# Designing a nanobody against the UPF0102 protein DDY13_06265

An arginine on a helix is the landmark of this site on DDY13_06265, a UPF0102 protein from Cytophagales. Arginine offers a binder two kinds of chemistry: a long hydrocarbon stem to lean against and a charged tip that donates hydrogen bonds.

Target sequence: MRNNTQLGQEGEKIAMDYLIREGYEILHQNYRHKRSEIDLIAKKKGVVVFVEVKMRSSVNFGQPEEAVDEKKEEQIMMGAEAYIEQENWSGPLRFDILSIVKNKSRVEEIRHFVDAFG

Starting nanobody: QVQLQESGGGLVQAGGSLRLSCTASGRVANILAMGWFRQAPGKDREFVAAIGWYLGDTDNAGSVKGRFTISRDNAKNTVYLQMNSLKPEDTAVYYCAASNNSSSTSESDYDYWGQGTQVTVSS

Predicted structure:
């Protein structure tokens, strides 16, 4: 298996390509503020969307929607507050999960959980 | 709803080449794989080639390996089938197919189908 750094970068690239194909504009990758880290920040139809990307192998498949716990949600929301303040954004926000299941050579499943937390 | 539009079929002499195109429109982000199947008169529809959309992984049927190449153009939501060294037995209606799941050699795993384009290879 590839190391965790390569898997994380691959998952974020797949997620970014998916979002672009779905009509999103990518605003930021790997936004960090203090202890928070946001995988992708995107925009579509006047909504800024903070996206957590989860990628798993098909043989170690867990329940993807359960991979974002309450602490992680809070840290993402804190990072989102910092981001909108930094960018002077006063419009609507949304928090999504993109779940990717992949074997060694193929993407097996992508699920986009719109408005998954927040 | 995903719609598939094929083009590029026609008549060609044995040994020649053709390039088929298939453009997907509609809700394309959930398409994980696209491929080509073919059906000769009086025969079952058979797998030709497939490509995984996000990673570009490919698979070819043994009968066309080395002669046909599947590729994609992400910006145009289009897949191509480059067919070289064509033989009369390649004569068939070629169908573009797309799947919300990973690529497969089984036609039952494909969710969307084009209308088909005729390829005729004369001897």
């Amino acid at each position: 298996m590839r190391n965790n750094t390569q898997l994380g970068q691959e998952g974020e690239k797949i997620a970014m390509d998916y979002l672009i194909r779905e009509g999103y504009e990518i605003l930021h990758q790997n936004y960090r503020h203090k202890r928070s880290e946001i995988d992708l920040i995107a925009k579509k139809k006047g909504v800024v969307v903070f996206v957590e990307v989860k990628m798993r192998s098909s043989v170690n498949f867990g329940q993807p929607e359960e991979a974002v716990d309450e602490k992680k949600e809070e840290q993402i929301m804190m990072g989102a507050e910092a981001y909108i303040e930094q960018e002077n954004w006063s419009g609507p926000l949304r928090f999504d999960i993109l779940s990717i299941v992949k074997n060694k050579s193929r993407v097996e499943e992508i699920r986009h959980f719109v408005d998954a937390f927040g | 709803q995903v719609q598939l539009q094929e083009s590029g079929g026609g008549l060609v002499q044995a040994g020649g080449s053709l390039r088929l195109s298939c453009t997907a429109s509609g809700r394309v982000a959930n398409i994980l794989a696209m491929g080509w199947f073919r059906q000769a008169p009086g025969k079952d529809r058979e797998f030709v080639a497939a490509i995984g959309w996000y990673l570009g992984d490919t698979d070819n049927a043994g009968s066309v390996k080395g002669r046909f190449t599947i590729s994609r153009d992400n910006a145009k939501n289009t897949v191509y089938l480059q067919m070289n060294s064509l033989k009369p037995e390649d004569t068939a209606v070629y169908y573009c197919a797309a799947s919300n799941n990973s690529s497969s050699t089984s036609e039952s795993d494909y969710d969307y189908w084009g209308q088909g384009t005729q390829v005729t290879v004369s001897s």

Numbering is sequential along each chain, rather than by an antibody scheme. All structures and outcomes here are computed predictions, untested by experiment.

That arginine is target R21, and it shares its helix with I14, D17, Y18 and E22. Alongside lies a stretch of strand and loop from K102 to I110, with another arginine at 106. At the start, the nanobody's CDR1 meets the helix and I110, CDR3 meets R106 and E108, and CDR2 spans both regions.

Each trial mutates the nanobody's working design, the best so far, and is judged against it.

## CDR1 and the helix

Trial 1, V28→T + A29→L + N30→S, is predicted to be strongly deleterious. In the starting CDR1, V28 rests against target R21 and forms a backbone hydrogen bond with it, A29 nestles among target Y18, R21 and E22, and N30 grazes Y18. The variant has no reliable binding pose. Leucine may be too large for alanine's niche, though the other mutations could contribute.

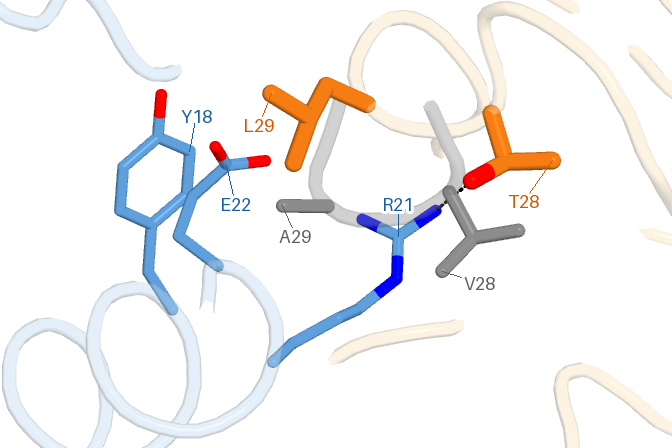
A29→L and V28→T beside target Y18, R21 and E22, with old side chains in gray, new ones in orange and target residues in blue. Only one of the repeated predictions is pictured each time, with dashes for its possible hydrogen bonds; the text follows the consensus of the predictions, so the two can differ.

In trial 2, A29→Y + S104→A is predicted to be strongly deleterious too, and the binder cannot be placed with confidence. S104, in CDR3, only brushes target R106. The likelier cause is the tyrosine, which brings an entire ring to a spot that held a methyl group.

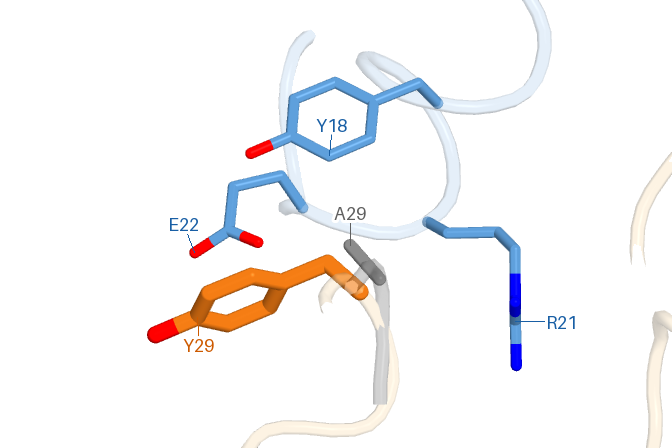
A29→Y, overlaid on the working design's pose, with target Y18, R21 and E22.

Trial 3 pairs A29→E + D57→Y, with a strongly deleterious predicted effect and no dependable pose. Glutamate at 29 would put a negative charge near target E22. Tyrosine at 57, in CDR2, gives up the charge that lets aspartate form a salt bridge with target R106. Either could explain the loss.

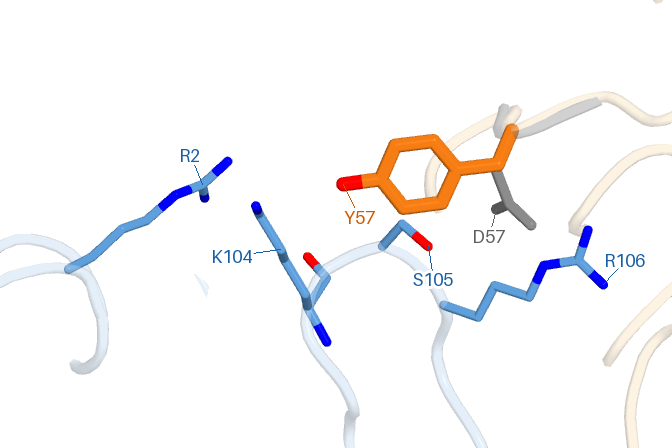
D57→Y, overlaid on the working design's pose, with target R2, K104, S105 and R106.

## The center of the site and its rim

For trial 4, Y54→H + L55→F + T58→N is predicted to be highly deleterious. Y54 lies against target I14, D17, Y18, R21 and I110, and L55 against I14, K102, R106 and V107, while T58 has no lasting contact. The variant's placement is uncertain. A smaller, more polar ring at 54 and a bulkier residue at 55 may both fit this largely nonpolar center poorly.

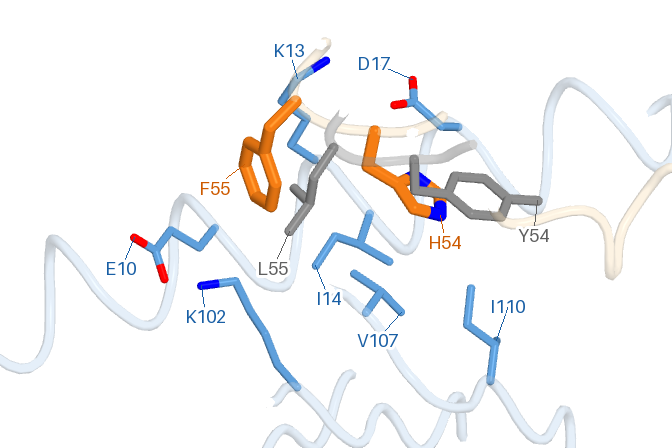
Y54→H and L55→F among target residues including I14, D17, K102, V107 and I110.

The combination A29→Y + S102→I, trial 5, is predicted to be severely deleterious. Again a tyrosine at 29 comes with no trustworthy pose. Isoleucine also removes the hydroxyl of binder S102, which hydrogen-bonds to target E108, so crowding at the helix is only one possible explanation.

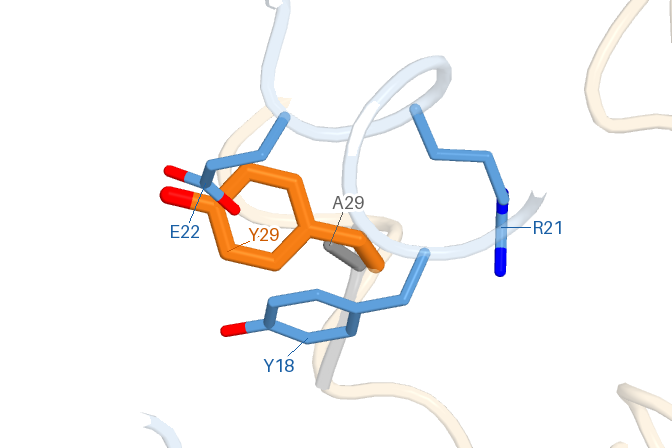
A29→Y, superimposed on the working design's pose, near target Y18, R21 and E22.

Trial 6, V28→T + E107→A, is predicted to be deleterious. Threonine keeps valine's branched shape but makes the side chain beside target R21 more polar. Binder E107, in CDR3, has no persistent contact to lose. The contacts do not explain why such modest changes leave the pose uncertain.

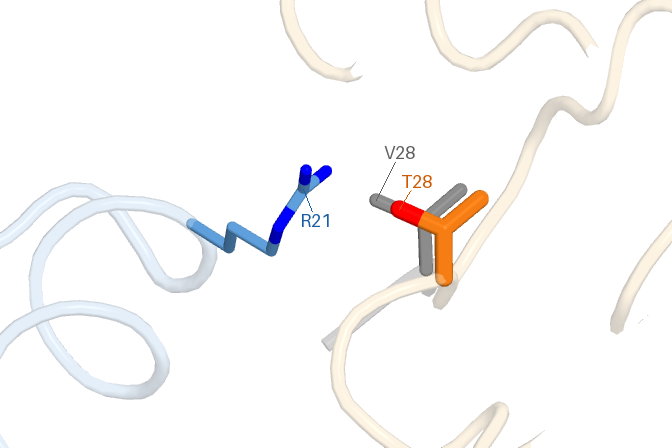
V28→T next to target R21.

Trial 7, A29→G + D57→E + S103→N, is predicted to be beneficial. G29 exchanges alanine's nonpolar contacts for a backbone hydrogen bond to target E22. E57 preserves the salt bridge to target R106, and N103 hydrogen-bonds to that arginine as serine did. Removing the side chain may let CDR1 settle against the helix, consistent with the poor showing of larger residues at 29, but no variant separates these mutations. All three enter the working design.

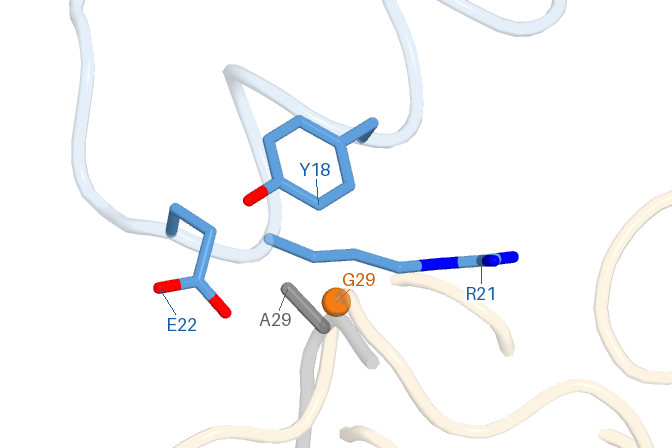
A29→G beside target Y18, R21 and E22.

## The strand and the neighboring contacts

In trial 8, L32→I + E57→M is predicted to be strongly deleterious. Binder L32 now lies along target V107, E108 and I110, and isoleucine, which branches closer to the backbone, may fit there differently. Methionine has roughly glutamate's reach but no charge to pair with target R106. No convincing pose emerges.

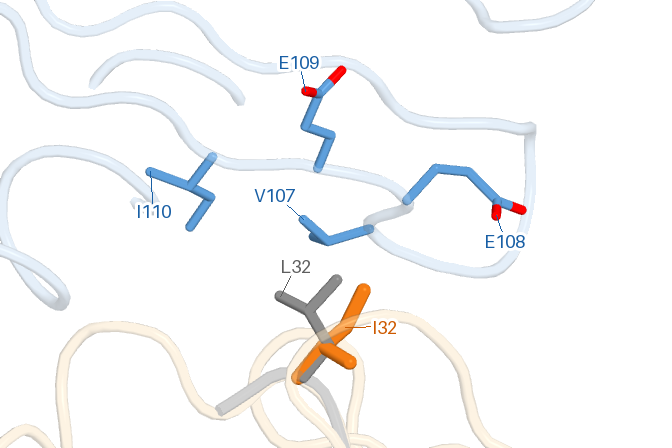
L32→I, overlaid on the working design's pose, with target V107, E108, E109 and I110.

Trial 9 brings V28→T + S104→A, which is predicted to be beneficial. T28 only skims target R21 and E22, whereas valine leaned on R21, and position 104 has no stable contact before or after. Elsewhere, binder Y54 gains contact with target V107, suggesting a small adjustment of the fit. Both mutations are carried forward. Each appeared earlier in an unfavorable combination, a reminder that a group's outcome is no verdict on each member.

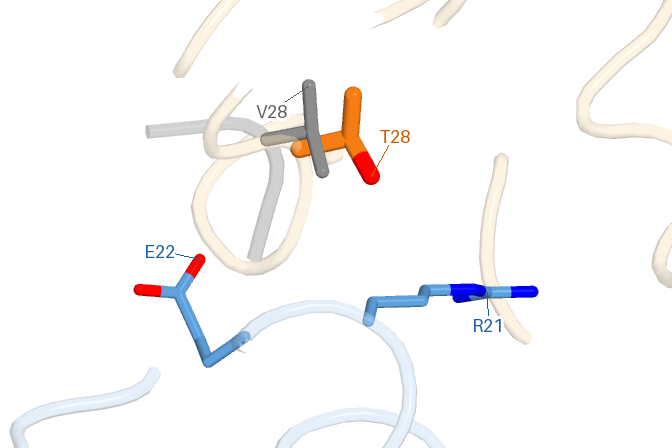
V28→T with target R21 and E22.

L32→K + S102→K + N103→A, trial 10, is predicted to be highly deleterious, with no pose that can be trusted. Previously, L32 touches target V107 and E108, S102 touches R106 and E108, and N103 hydrogen-bonds to R106. Lysines might look attractive near E108, but they also bring positive charge toward R106, while alanine loses asparagine's hydrogen-bonding amide.

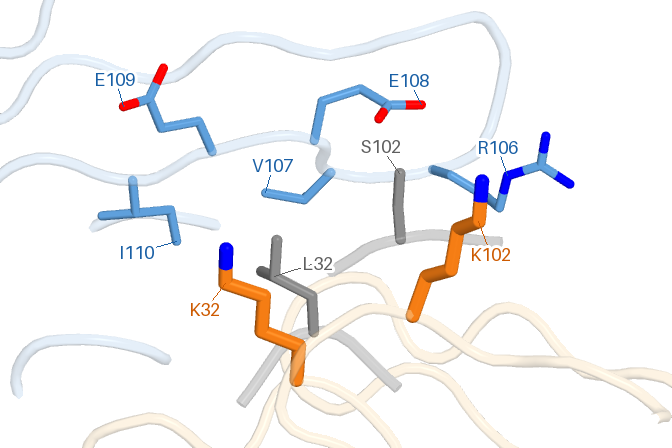
L32→K and S102→K along the target stretch from R106 to I110.

Trial 11, L32→F + L55→I, is predicted to be strongly deleterious. F32 keeps target V107 and trades E108 for E109 and I110. I55 retains target K102, R106 and V107 but no longer reaches I14, and binder E57 loses its salt bridge to R106. Both replacements are hydrophobic, so shape appears to matter here as well as polarity.

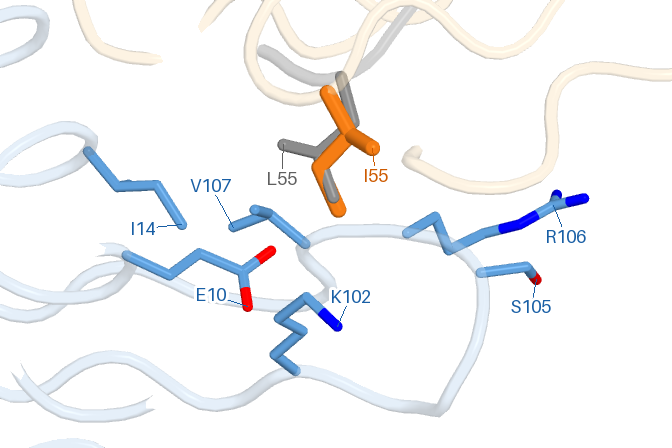
L55→I among target E10, I14, K102, S105, R106 and V107.

## The helix face and the loops around it

For trial 12, the predicted effect of G29→Y + N30→Y + N103→W is severely deleterious. Large rings replace the glycine bonded to target E22, an asparagine that lightly touches Y18, E22 and I110, and the asparagine bonded to R106. The binder finds no well-defined position, plausibly because both edges of the interface become crowded.

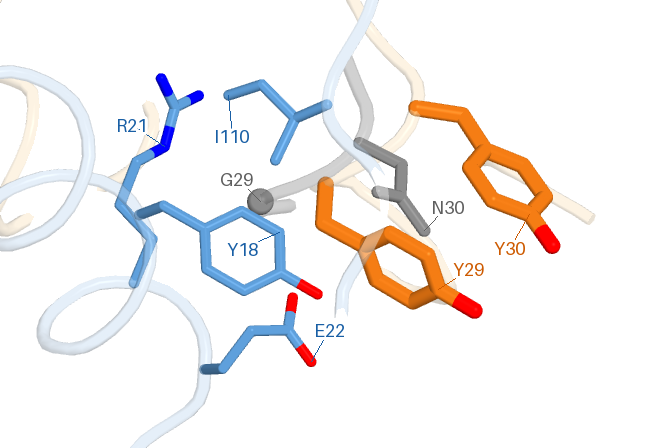
G29→Y and N30→Y near target Y18, R21, E22 and I110.

Trial 13, A33→T + E107→A, is predicted to be beneficial. Neither position makes a sustained target contact, before or after. However, binder T28 gains a backbone-to-backbone hydrogen bond with target R21, and S102 regains its hydrogen bond to target E108, while L32 loses touch with E108. The effect seems indirect, perhaps through loop conformation. The working design takes both mutations, so it now includes the pair that fared poorly in trial 6, on a different background.

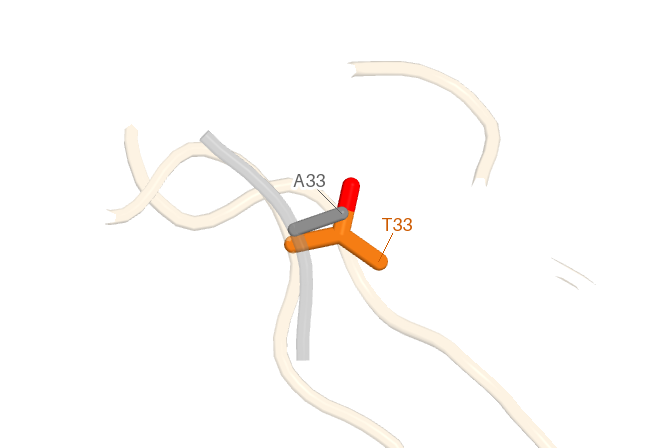
A33→T, with no target residue near enough to be drawn.

In trial 14, T28→Y + Y54→H is predicted to be strongly deleterious, and the pose becomes unreliable. A large ring at 28 could disturb the backbone bond to target R21. Histidine at 54 offers less surface than tyrosine to target I14, D17, Y18, R21, V107 and I110. This echoes trial 4, although histidine is tested alone in neither.

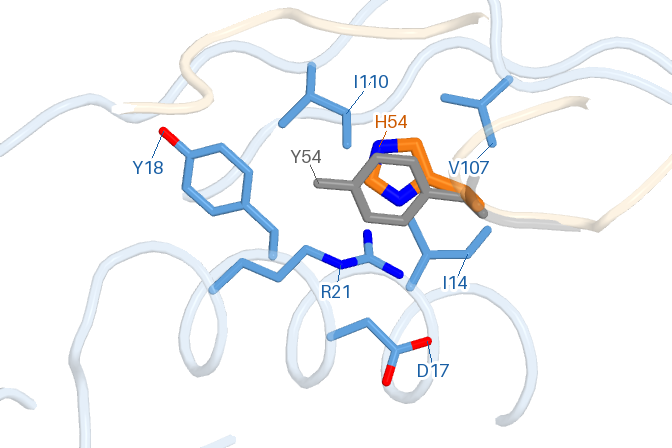
Y54→H surrounded by target I14, D17, Y18, R21, V107 and I110.

## The loop around target R106

Trial 15, S102→R + N103→P, is predicted to be highly deleterious. The binder adopts a different pose, with R102 against target P92 and P103 against I84 and S90, in place of their hydrogen bonds to E108 and R106. Arginine may be repelled by R106, and proline has no polar side chain to offer it, which could explain the move.

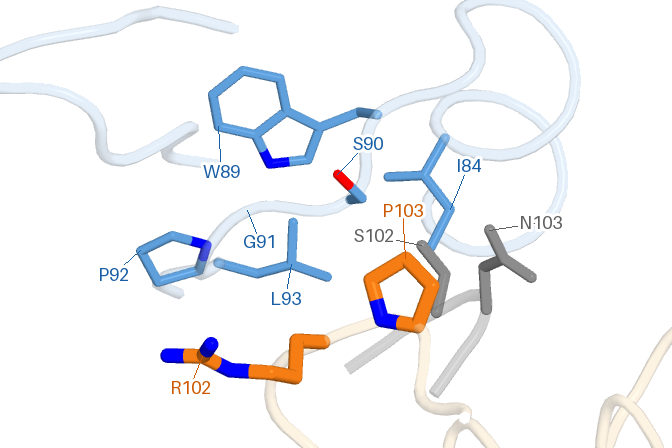
S102→R and N103→P near target I84, S90 and P92, with the earlier binder overlaid on the new pose.

R27→F + L55→E, in trial 16, is predicted to be strongly deleterious. F27 still touches target E22 but cannot keep arginine's salt bridge. E55 leaves target I14 and K102, lies against S105 and R106, and hydrogen-bonds to the backbone of V107. Binder E57 gains a hydrogen bond to S105 but no longer nestles against R106. The new polar bonds apparently do not repay the lost salt bridge and nonpolar contact.

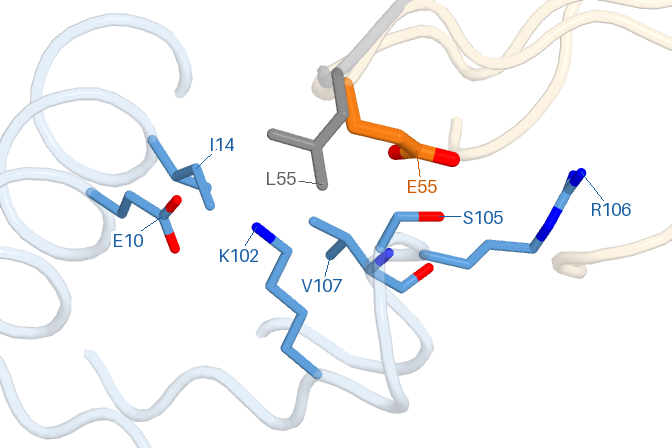
L55→E with target E10, I14, K102, S105, R106 and V107.

Trial 17, N101→D + S102→Y + N103→P, is predicted to be severely deleterious. Position 101 stays clear of the target. Y102 hydrogen-bonds to target R106, but serine's bond to E108 is gone, and P103 makes no lasting contact. The backbone bond from T28 to target R21 and the salt bridge from E57 to R106 also disappear, suggesting that changes in CDR3 can unsettle the whole interface.

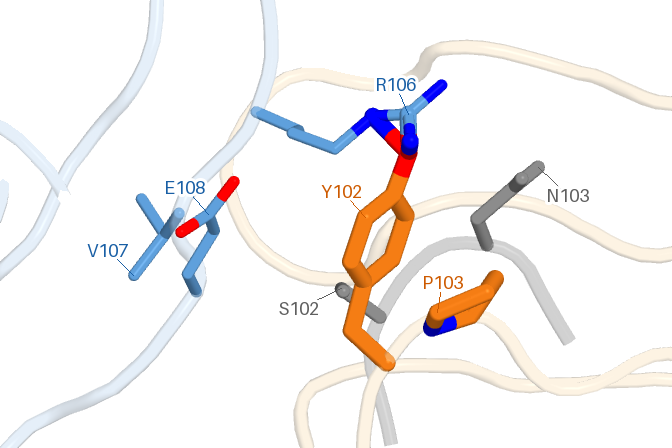
S102→Y and N103→P beside target R106, V107 and E108.

## What the target wants

The best design comes from trial 13 and carries V28→T + A29→G + A33→T + D57→E + S103→N + S104→A + E107→A. It is predicted to be far better than the start, with moderate confidence in the modelled interface.

Final nanobody: QVQLQESGGGLVQAGGSLRLSCTASGRTGNILTMGWFRQAPGKDREFVAAIGWYLGETDNAGSVKGRFTISRDNAKNTVYLQMNSLKPEDTAVYYCAASNNSNATSASDYDYWGQGTQVTVSS

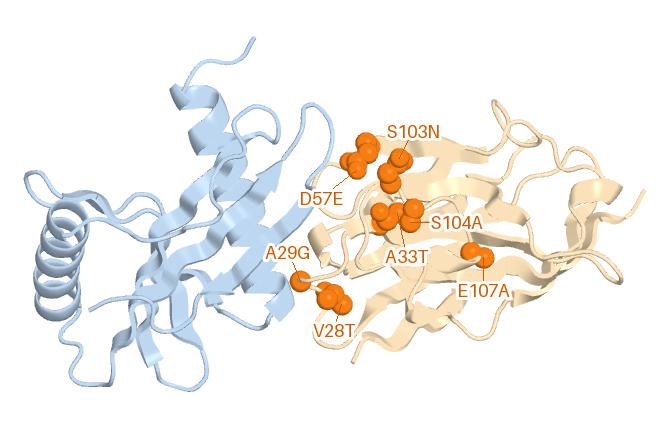
The final complex, with the target in pale blue, the binder in pale orange and side chains that differ from the start as orange spheres.

At the helix, the predictions favor a close approach by the binder's backbone. Threonine at 28 and glycine at 29 make backbone hydrogen bonds to target R21 and E22. Binder R27 supplies a positive charge for E22, while W53 and framework N74 also engage R21, despite the like charge of binder R72 nearby.

In the center, they favor tyrosine at 54 and leucine at 55 over target I14 and V107, with leucine at 32 also touching V107. Around target R106 and E108, they favor an acid at 57 and compact hydrogen-bonding residues, serine at 102 and asparagine at 103.

The predictions argue against anything larger than alanine at 29, histidine at 54, replacing either leucine, removing the charge at 27 or 57, bulky or basic residues at 102, and proline at 103. Since every trial combines mutations, these preferences are inferences, firmest where several trials agree.